The target is a bacterial histidine kinase: MVQNHAIRLLVEDPSVLASLQFSLSIEGFDVVDHGLAALIIDEQYRGDGAQALEDLRAQGNCAPVVFLATHPNRRLRNRLAISRAILVEKPLMGDEIGRALGDFHNPIKAA

The starting antibody Fv, numbered sequentially along each chain: VH: QVQLQQSGPELVRPGVSVKISCKGSGYTFLKFGIHWVKQSHAESLEWIGVIDIKYEVENYNQKFKDKATMTVDISSSTAYLELARLTSEDSAIYYCARFDPRVHAFDYWGQGTLVTVSS VL: DIVMTQTPKFLLVSAGDKVTITCKASQSILKFLTWYQQKPGQSPKLLIYYASKRYAGVPDRFTGSGYGTDFTFTISTVQAEDLAVYFCQQSVSSPFTFGGGTKVEIK

Predicted structure:
Amino acid sequence: MVQNHAIRLLVEDPSVLASLQFSLSIEGFDVVDHGLAALIIDEQYRGDGAQALEDLRAQGNCAPVVFLATHPNRRLRNRLAISRAILVEKPLMGDEIGRALGDFHNPIKAA
Amino acid sequence: QVQLQQSGPELVRPGVSVKISCKGSGYTFLKFGIHWVKQSHAESLEWIGVIDIKYEVENYNQKFKDKATMTVDISSSTAYLELARLTSEDSAIYYCARFDPRVHAFDYWGQGTLVTVSS
Amino acid sequence: DIVMTQTPKFLLVSAGDKVTITCKASQSILKFLTWYQQKPGQSPKLLIYYASKRYAGVPDRFTGSGYGTDFTFTISTVQAEDLAVYFCQQSVSSPFTFGGGTKVEIK
């Protein structure tokens, strides 16, 4: 069982979800529907993905997070840094998710 | 005023499962994450994981991924820990604890649930 | 995982003595270091959070300090009711990890 490749998607936009499932399968990740994994959070998740991330951190969930956004502004970049998430800009290109997840080897850099 | 009340002690045989409850009162249950901690023999505290009440998103210590299952019933303000296929190494006191982001720590703990696996 | 190395494992002291406990993290945890007290037969209780801040109702004799990897917990004048096991814990990354504990006994 390769649990270090498990990813849970907090993504509601169908086109983003389809693109992610394709990209992740090519990179060898397992998409799962509950709780061992790094998280991918889309900016539009439940209408406000940044708020969802902040709520998770406030409850002590310190799982690795890759956050997806289109044209993120400075305020969003600051919120993501405080919440220790790695920003990946849409549209996705190549192996950006795999590289972002590799950066969690250095948790102090992400904080 | 804030209280986490856990279910009573369990004495079980190897191979069975046990489900521990943790009922929160005196606060808005959905505002705070519930964490689970194992205290095995001696001076050993191990973090099992967190269940995020509002989003129902869990994060497990990898060591417990095949042993523990955390769930929540928001309507009864109760969190659950299920331990599967028990062995003698699972004999311990299990605590639930509330995480408060203002102090970034466990500010309230349940009284603990002793699980004894007799061989 | 971030390893929390707590020393000493055991202290036998007289009432009025100063107790010093050290906790070292295997990598920086900034200020996200917590100290808990667990008296015999009880659950852990929060004493110090953010490395140095006393939780409400915690007596002044309990202090903490440190940042990054090296942290210290002190009981300035230990009292009989301070007989307990003391734990440090990091909350910067998953999994949260505890030190191995320090048992303080009063002779």

All structures and changes in binding described here are predictions, not measurements.

## Design 1: CDR-H2, L1 and L3

Heavy-chain V57I comes with light-chain F32K/V92D. V57 rests against the target's L39 and L56, F32 has no steady contact, and V92 hydrogen-bonds to target R84 through its backbone.

The predicted gain is large, and this becomes the running best. I57 also reaches target R8 and L10, and its backbone bonds to N61. D92 adds a salt bridge to R84, although K32 puts a like charge nearby. Fuller hydrophobic packing and the charge pair may both help, but neither is tested alone.

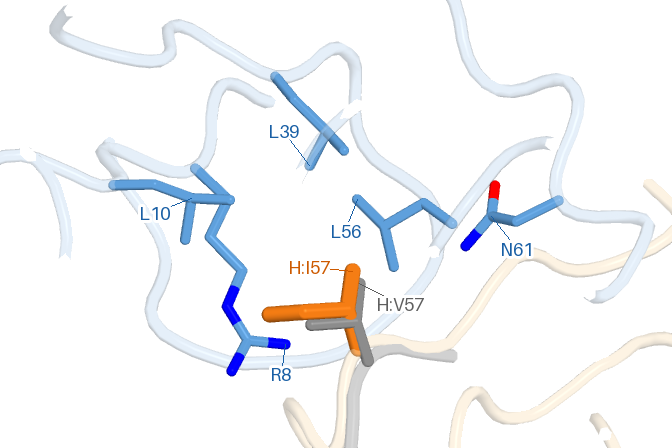
Heavy-chain V57I near R8, L10, L39, L56 and N61, with the old side chain gray, the new one orange and target residues blue. Throughout, dashed lines are the polar contacts of just the one model drawn; the discussion ignores those that don't recur across predictions.

## Design 2: Heavy-chain 56 and the light chain

Next come heavy-chain E56L and light-chain K53N/S93A. Only E56 has a steady contact, a backbone hydrogen bond to target R8.

Binding is predicted to weaken. The new leucine only grazes R8, and heavy-chain K54 loses its backbone bond to target R46. N53 stays clear, while A93 brushes target C62 and K109. Leucine may suit this basic neighborhood less than glutamate does.

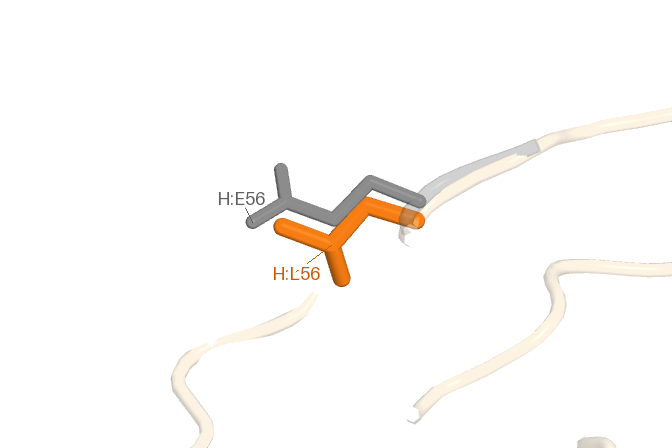
Close-up of heavy-chain E56L.

## Design 3: CDR-H1 and position 57

In heavy-chain F32Y/H35S/I57W, F32 is at the edge of target Q59, H35 bonds to Q59's backbone and lies against G60, and I57 sits on the target's leucine patch.

The result is a large predicted loss, with no reliable bound structure. Serine may be too short to replace histidine, and tryptophan too bulky for the patch.

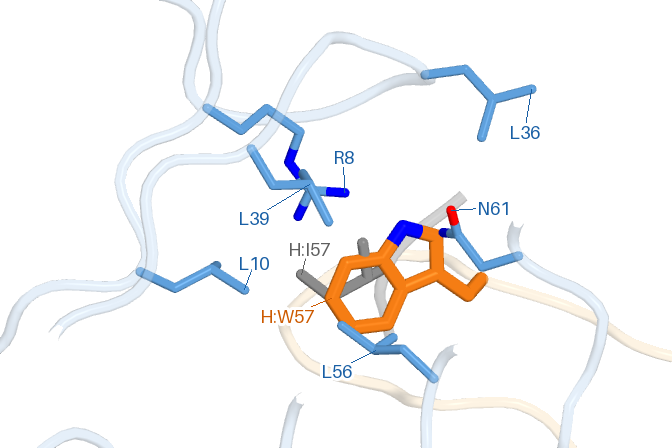
Heavy-chain I57W beside target R8, L10, L39 and L56.

## Design 4: CDR-H1 and L3

Heavy-chain L30T/F32Y joins light-chain S93A. L30's backbone bonds to target Q59, F32 skims that residue, and S93 has no steady partner.

Predicted binding is essentially unchanged. T30 and Y32 only brush Q59, A93 meets target K109, and light-chain D92 loses its bonds to R84. Either these contacts matter little or the changes cancel.

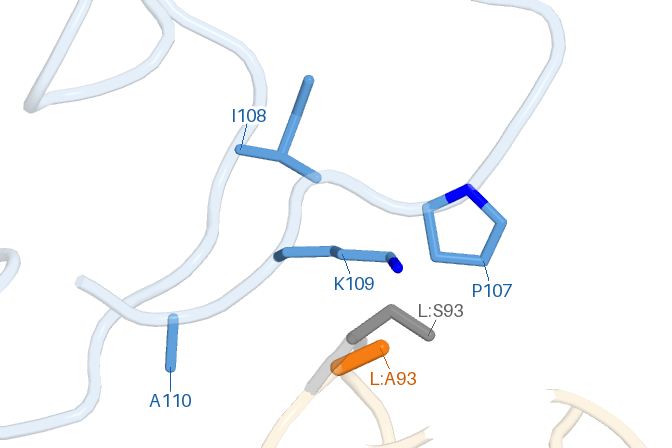
Light-chain S93A beside target residues P107 to A110.

## Design 5: Phenylalanines in both chains

The mutations are heavy-chain F32A/F99L and light-chain F96L. F32 grazes target Q59, F99 covers A58, Q59 and G60, and F96 lies against G60.

They are predicted to impair binding. A32 still grazes Q59, L99 keeps only Q59, and L96 just reaches C62. Heavy-chain I53 also loses its backbone bond to Q59. Glycine leaves the target's backbone exposed, and flat rings probably cover it better than leucines.

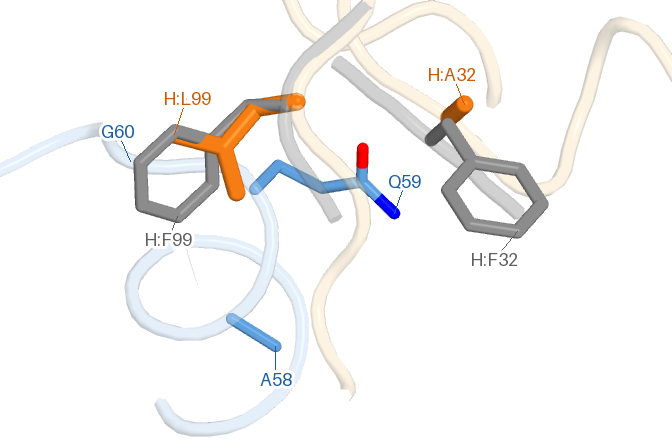
Heavy-chain F99L/F32A with target A58, Q59 and G60.

## Design 6: Positions 33, 54 and 55

This design carries heavy-chain G33S/K54I/Y55W. G33 sits beside target Q59, and K54 forms a salt bridge with D55 and a backbone bond to R46. Y55 nestles among target Y45, R46, A52, D55 and L56, hydrogen-bonding to D55.

Predicted binding falls sharply, and no trustworthy complex emerges. Removing both the charge and the hydroxyl that engage D55 is a plausible cause, though serine could also crowd Q59.

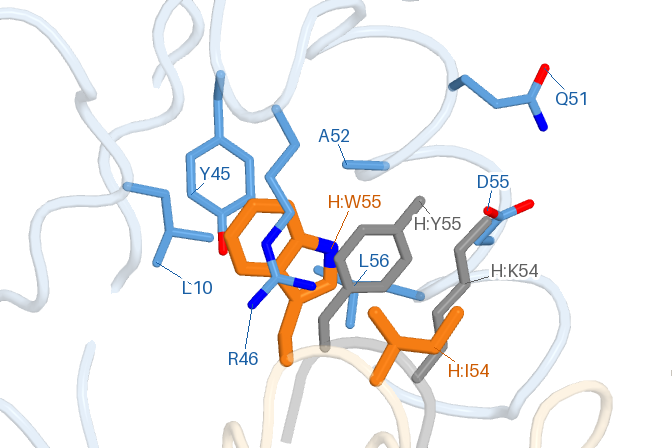
Heavy-chain Y55W/K54I, overlaid on the earlier pose, near target Y45, R46, D55 and L56.

## Design 7: Along CDR-H1

Heavy-chain L30T/K31D/F32Y changes consecutive residues. L30's backbone bonds to target Q59, which the others touch only lightly.

The prediction hardly moves. T30 keeps the bond, D31 adds one through its own backbone, and Y32 stays peripheral. Backbone contacts may explain why even a charge reversal is tolerated.

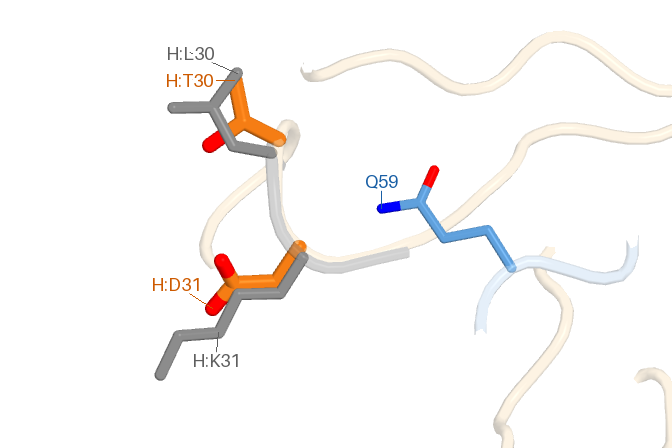
Heavy-chain K31D/L30T beside target Q59.

## Design 8: Position 55 and CDR-L3

Heavy-chain Y55N is paired with light-chain D92E/S94V. Y55 fills its niche by target D55, D92 pairs with R84, and S94 skims C62.

A large loss is predicted. E92 keeps the salt bridge, and V94 gains packing against target L36, C62 and A63. N55 bonds to R46 but gives up the tyrosine's contacts, and heavy-chain I57 slips off target L39. The missing ring is the likeliest cause.

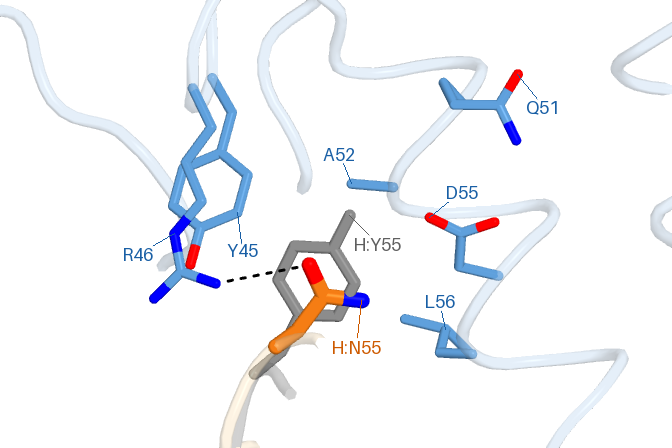
Heavy-chain Y55N among target Y45, R46, A52, D55 and L56.

## Design 9: Positions 51, 55 and 92

Here heavy-chain I51G/Y55T accompanies light-chain D92K. I51 has only a glancing contact with target Q59, while Y55 engages D55 and its neighbors and D92 engages R84.

The combination is predicted to impair binding severely, leaving the pose uncertain. Threonine lacks tyrosine's reach, lysine could repel R84, and glycine may loosen CDR-H2.

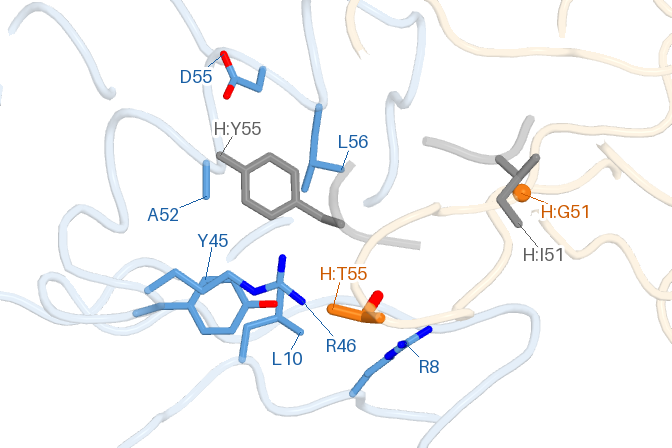
Heavy-chain Y55T/I51G, overlaid on the earlier pose, near target Y45, R46, D55 and L56.

## Design 10: Across the heavy-chain loops

Heavy-chain H35S/E58Q/F99L alters H35 and F99, which both contact target Q59 and G60. E58 forms a salt bridge with target R8, lies against H34 and bonds to G35's backbone.

Again the predicted loss is large, with no dependable pose. Glutamine cannot keep the salt bridge, and the smaller side chains probably leave G60 poorly covered.

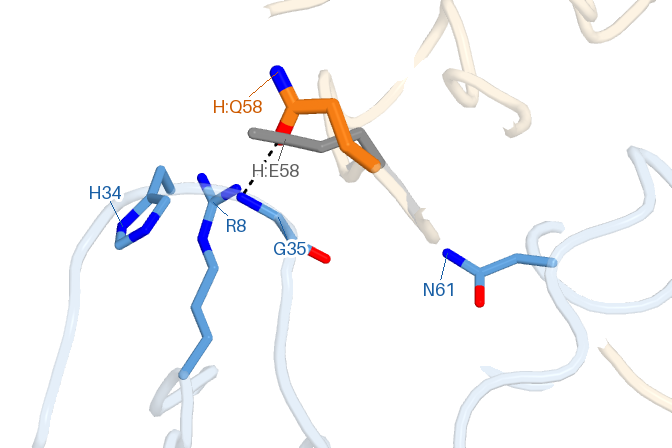
Heavy-chain E58Q near target R8, H34, G35 and N61.

## Design 11: Positions 32, 53 and 93

Heavy-chain F32Y/I53T comes with light-chain S93A. F32 brushes target Q59, I53 bonds to it through the backbone, and S93 has no steady contact.

This is predicted to improve binding and becomes the running best. T53 adds a side-chain hydrogen bond to Q59, while Y32 grazes Q59 and A93 grazes target A110. Backbone bonds to target R8 and R46 disappear. Threonine's hydroxyl is the likeliest contributor, since the other mutations brought no gain alongside L30T in design 4.

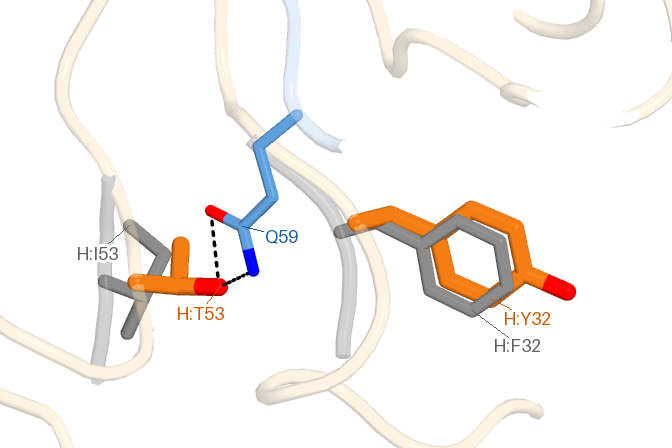
Heavy-chain I53T/F32Y beside target Q59.

## Design 12: Positions 32, 52 and 92

The new running best receives heavy-chain Y32D/D52A and light-chain D92N. Y32 skims target Q59, D52 rests on L56, and D92 pairs with R84.

A predicted loss follows. D32 and A52 make only light contact, and N92 keeps just the backbone bond. Heavy-chain G33 and T53 lose hydrogen bonds to Q59, and K54 loses its salt bridge. D52 may help hold CDR-H2 in shape.

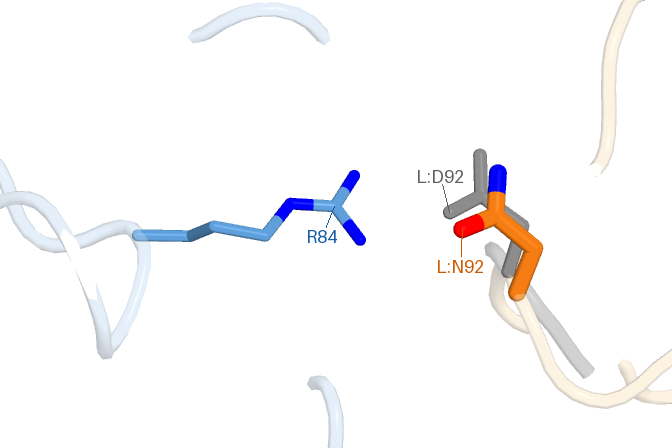
Light-chain D92N beside target R84.

## Design 13: CDR-H2 and H3

Heavy-chain Y55K/I57W/P101L replaces the tyrosine by target D55, the isoleucine on the leucine patch, and a proline that touches target A58.

Binding is predicted to suffer greatly, and no convincing pose is found. Lysine could pair with D55 but lacks a ring, and tryptophan may again be too large. The proline's role cannot be separated.

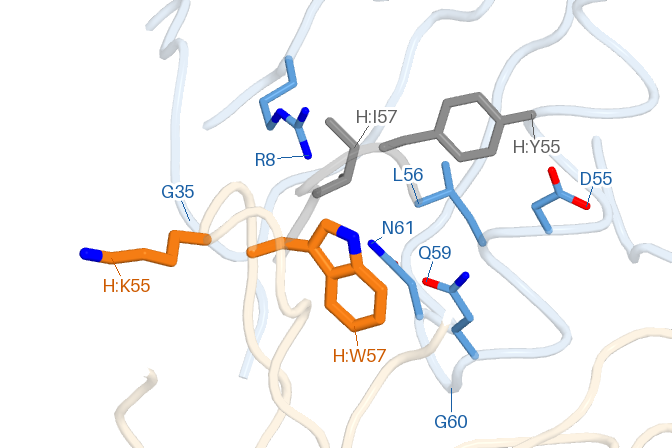
Heavy-chain I57W/Y55K near target R8, D55, L56 and N61.

## Design 14: Positions 35, 50 and 99

In heavy-chain H35V/V50T/F99E, the original residues together cover the target from A58 to N61, with V50 against N61.

The predicted loss is large and the pose unresolved. Valine cannot make histidine's side-chain hydrogen bond, and glutamate may bury an unpaired charge where a ring sat.

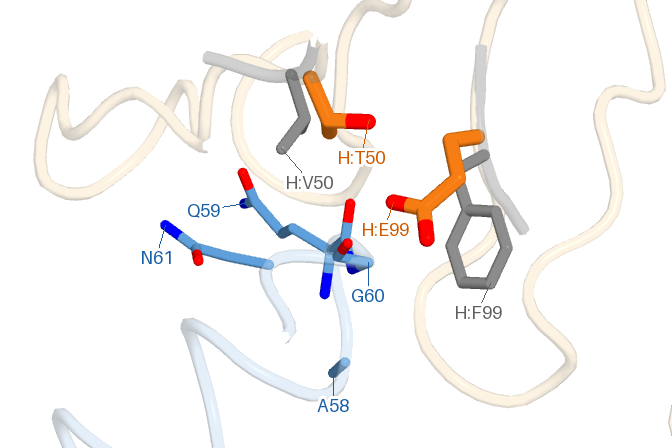
Heavy-chain F99E/V50T, overlaid on the earlier pose, with target A58 to N61.

## Design 15: Positions 30, 57 and 103

Heavy-chain L30T/I57V/V103D restores the starting valine at 57. L30's backbone bonds to target Q59, I57 lies on the leucine patch, and V103 has no steady contact.

Predicted binding stays about level. T30 keeps its bond, V57 covers the same leucines plus R8, and D103 stays clear. Light-chain D92 loses its salt bridge. Neither isoleucine nor that bridge seems essential, so design 1's gain remains only partly explained.

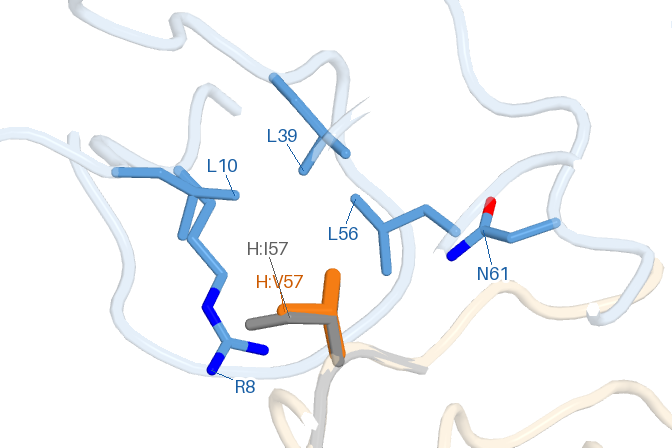
Heavy-chain I57V with target R8, L10, L39, L56 and N61.

## What this target wants

Design 11 is the best overall, with a large predicted gain over the start and a confidently modelled interface. It carries heavy-chain F32Y/I53T/V57I and light-chain F32K/V92D/S93A.

Its sequence: VH: QVQLQQSGPELVRPGVSVKISCKGSGYTFLKYGIHWVKQSHAESLEWIGVIDTKYEIENYNQKFKDKATMTVDISSSTAYLELARLTSEDSAIYYCARFDPRVHAFDYWGQGTLVTVSS VL: DIVMTQTPKFLLVSAGDKVTITCKASQSILKKLTWYQQKPGQSPKLLIYYASKRYAGVPDRFTGSGYGTDFTFTISTVQAEDLAVYFCQQSDASPFTFGGGTKVEIK

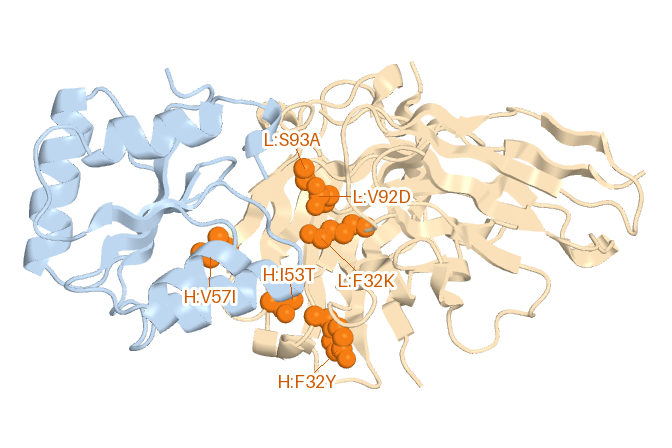
The final complex, with the target pale blue, the binder pale orange and mutated side chains as orange spheres.

The predictions favor surrounding the target's D55 to N61 stretch, though mutations always came in groups, so single-position preferences are inferences. On the heavy chain, that means tyrosine at 55 and lysine at 54 facing target D55, aspartate at 52, and threonine at 53 bonding to target Q59. Heavy-chain H35 and F99, with light-chain F96, provide rings over target G60. Valine or isoleucine at heavy-chain 57 suits the leucine patch.

Acidic residues are favored at heavy-chain 56 and 58, near target R8, and less certainly at light-chain 92, near R84. Heavy-chain 30 to 32 and 103 appear more forgiving.

The predictions argue against replacing heavy-chain Y55 or H35, shrinking the phenylalanines over target G60, or putting tryptophan at heavy-chain 57.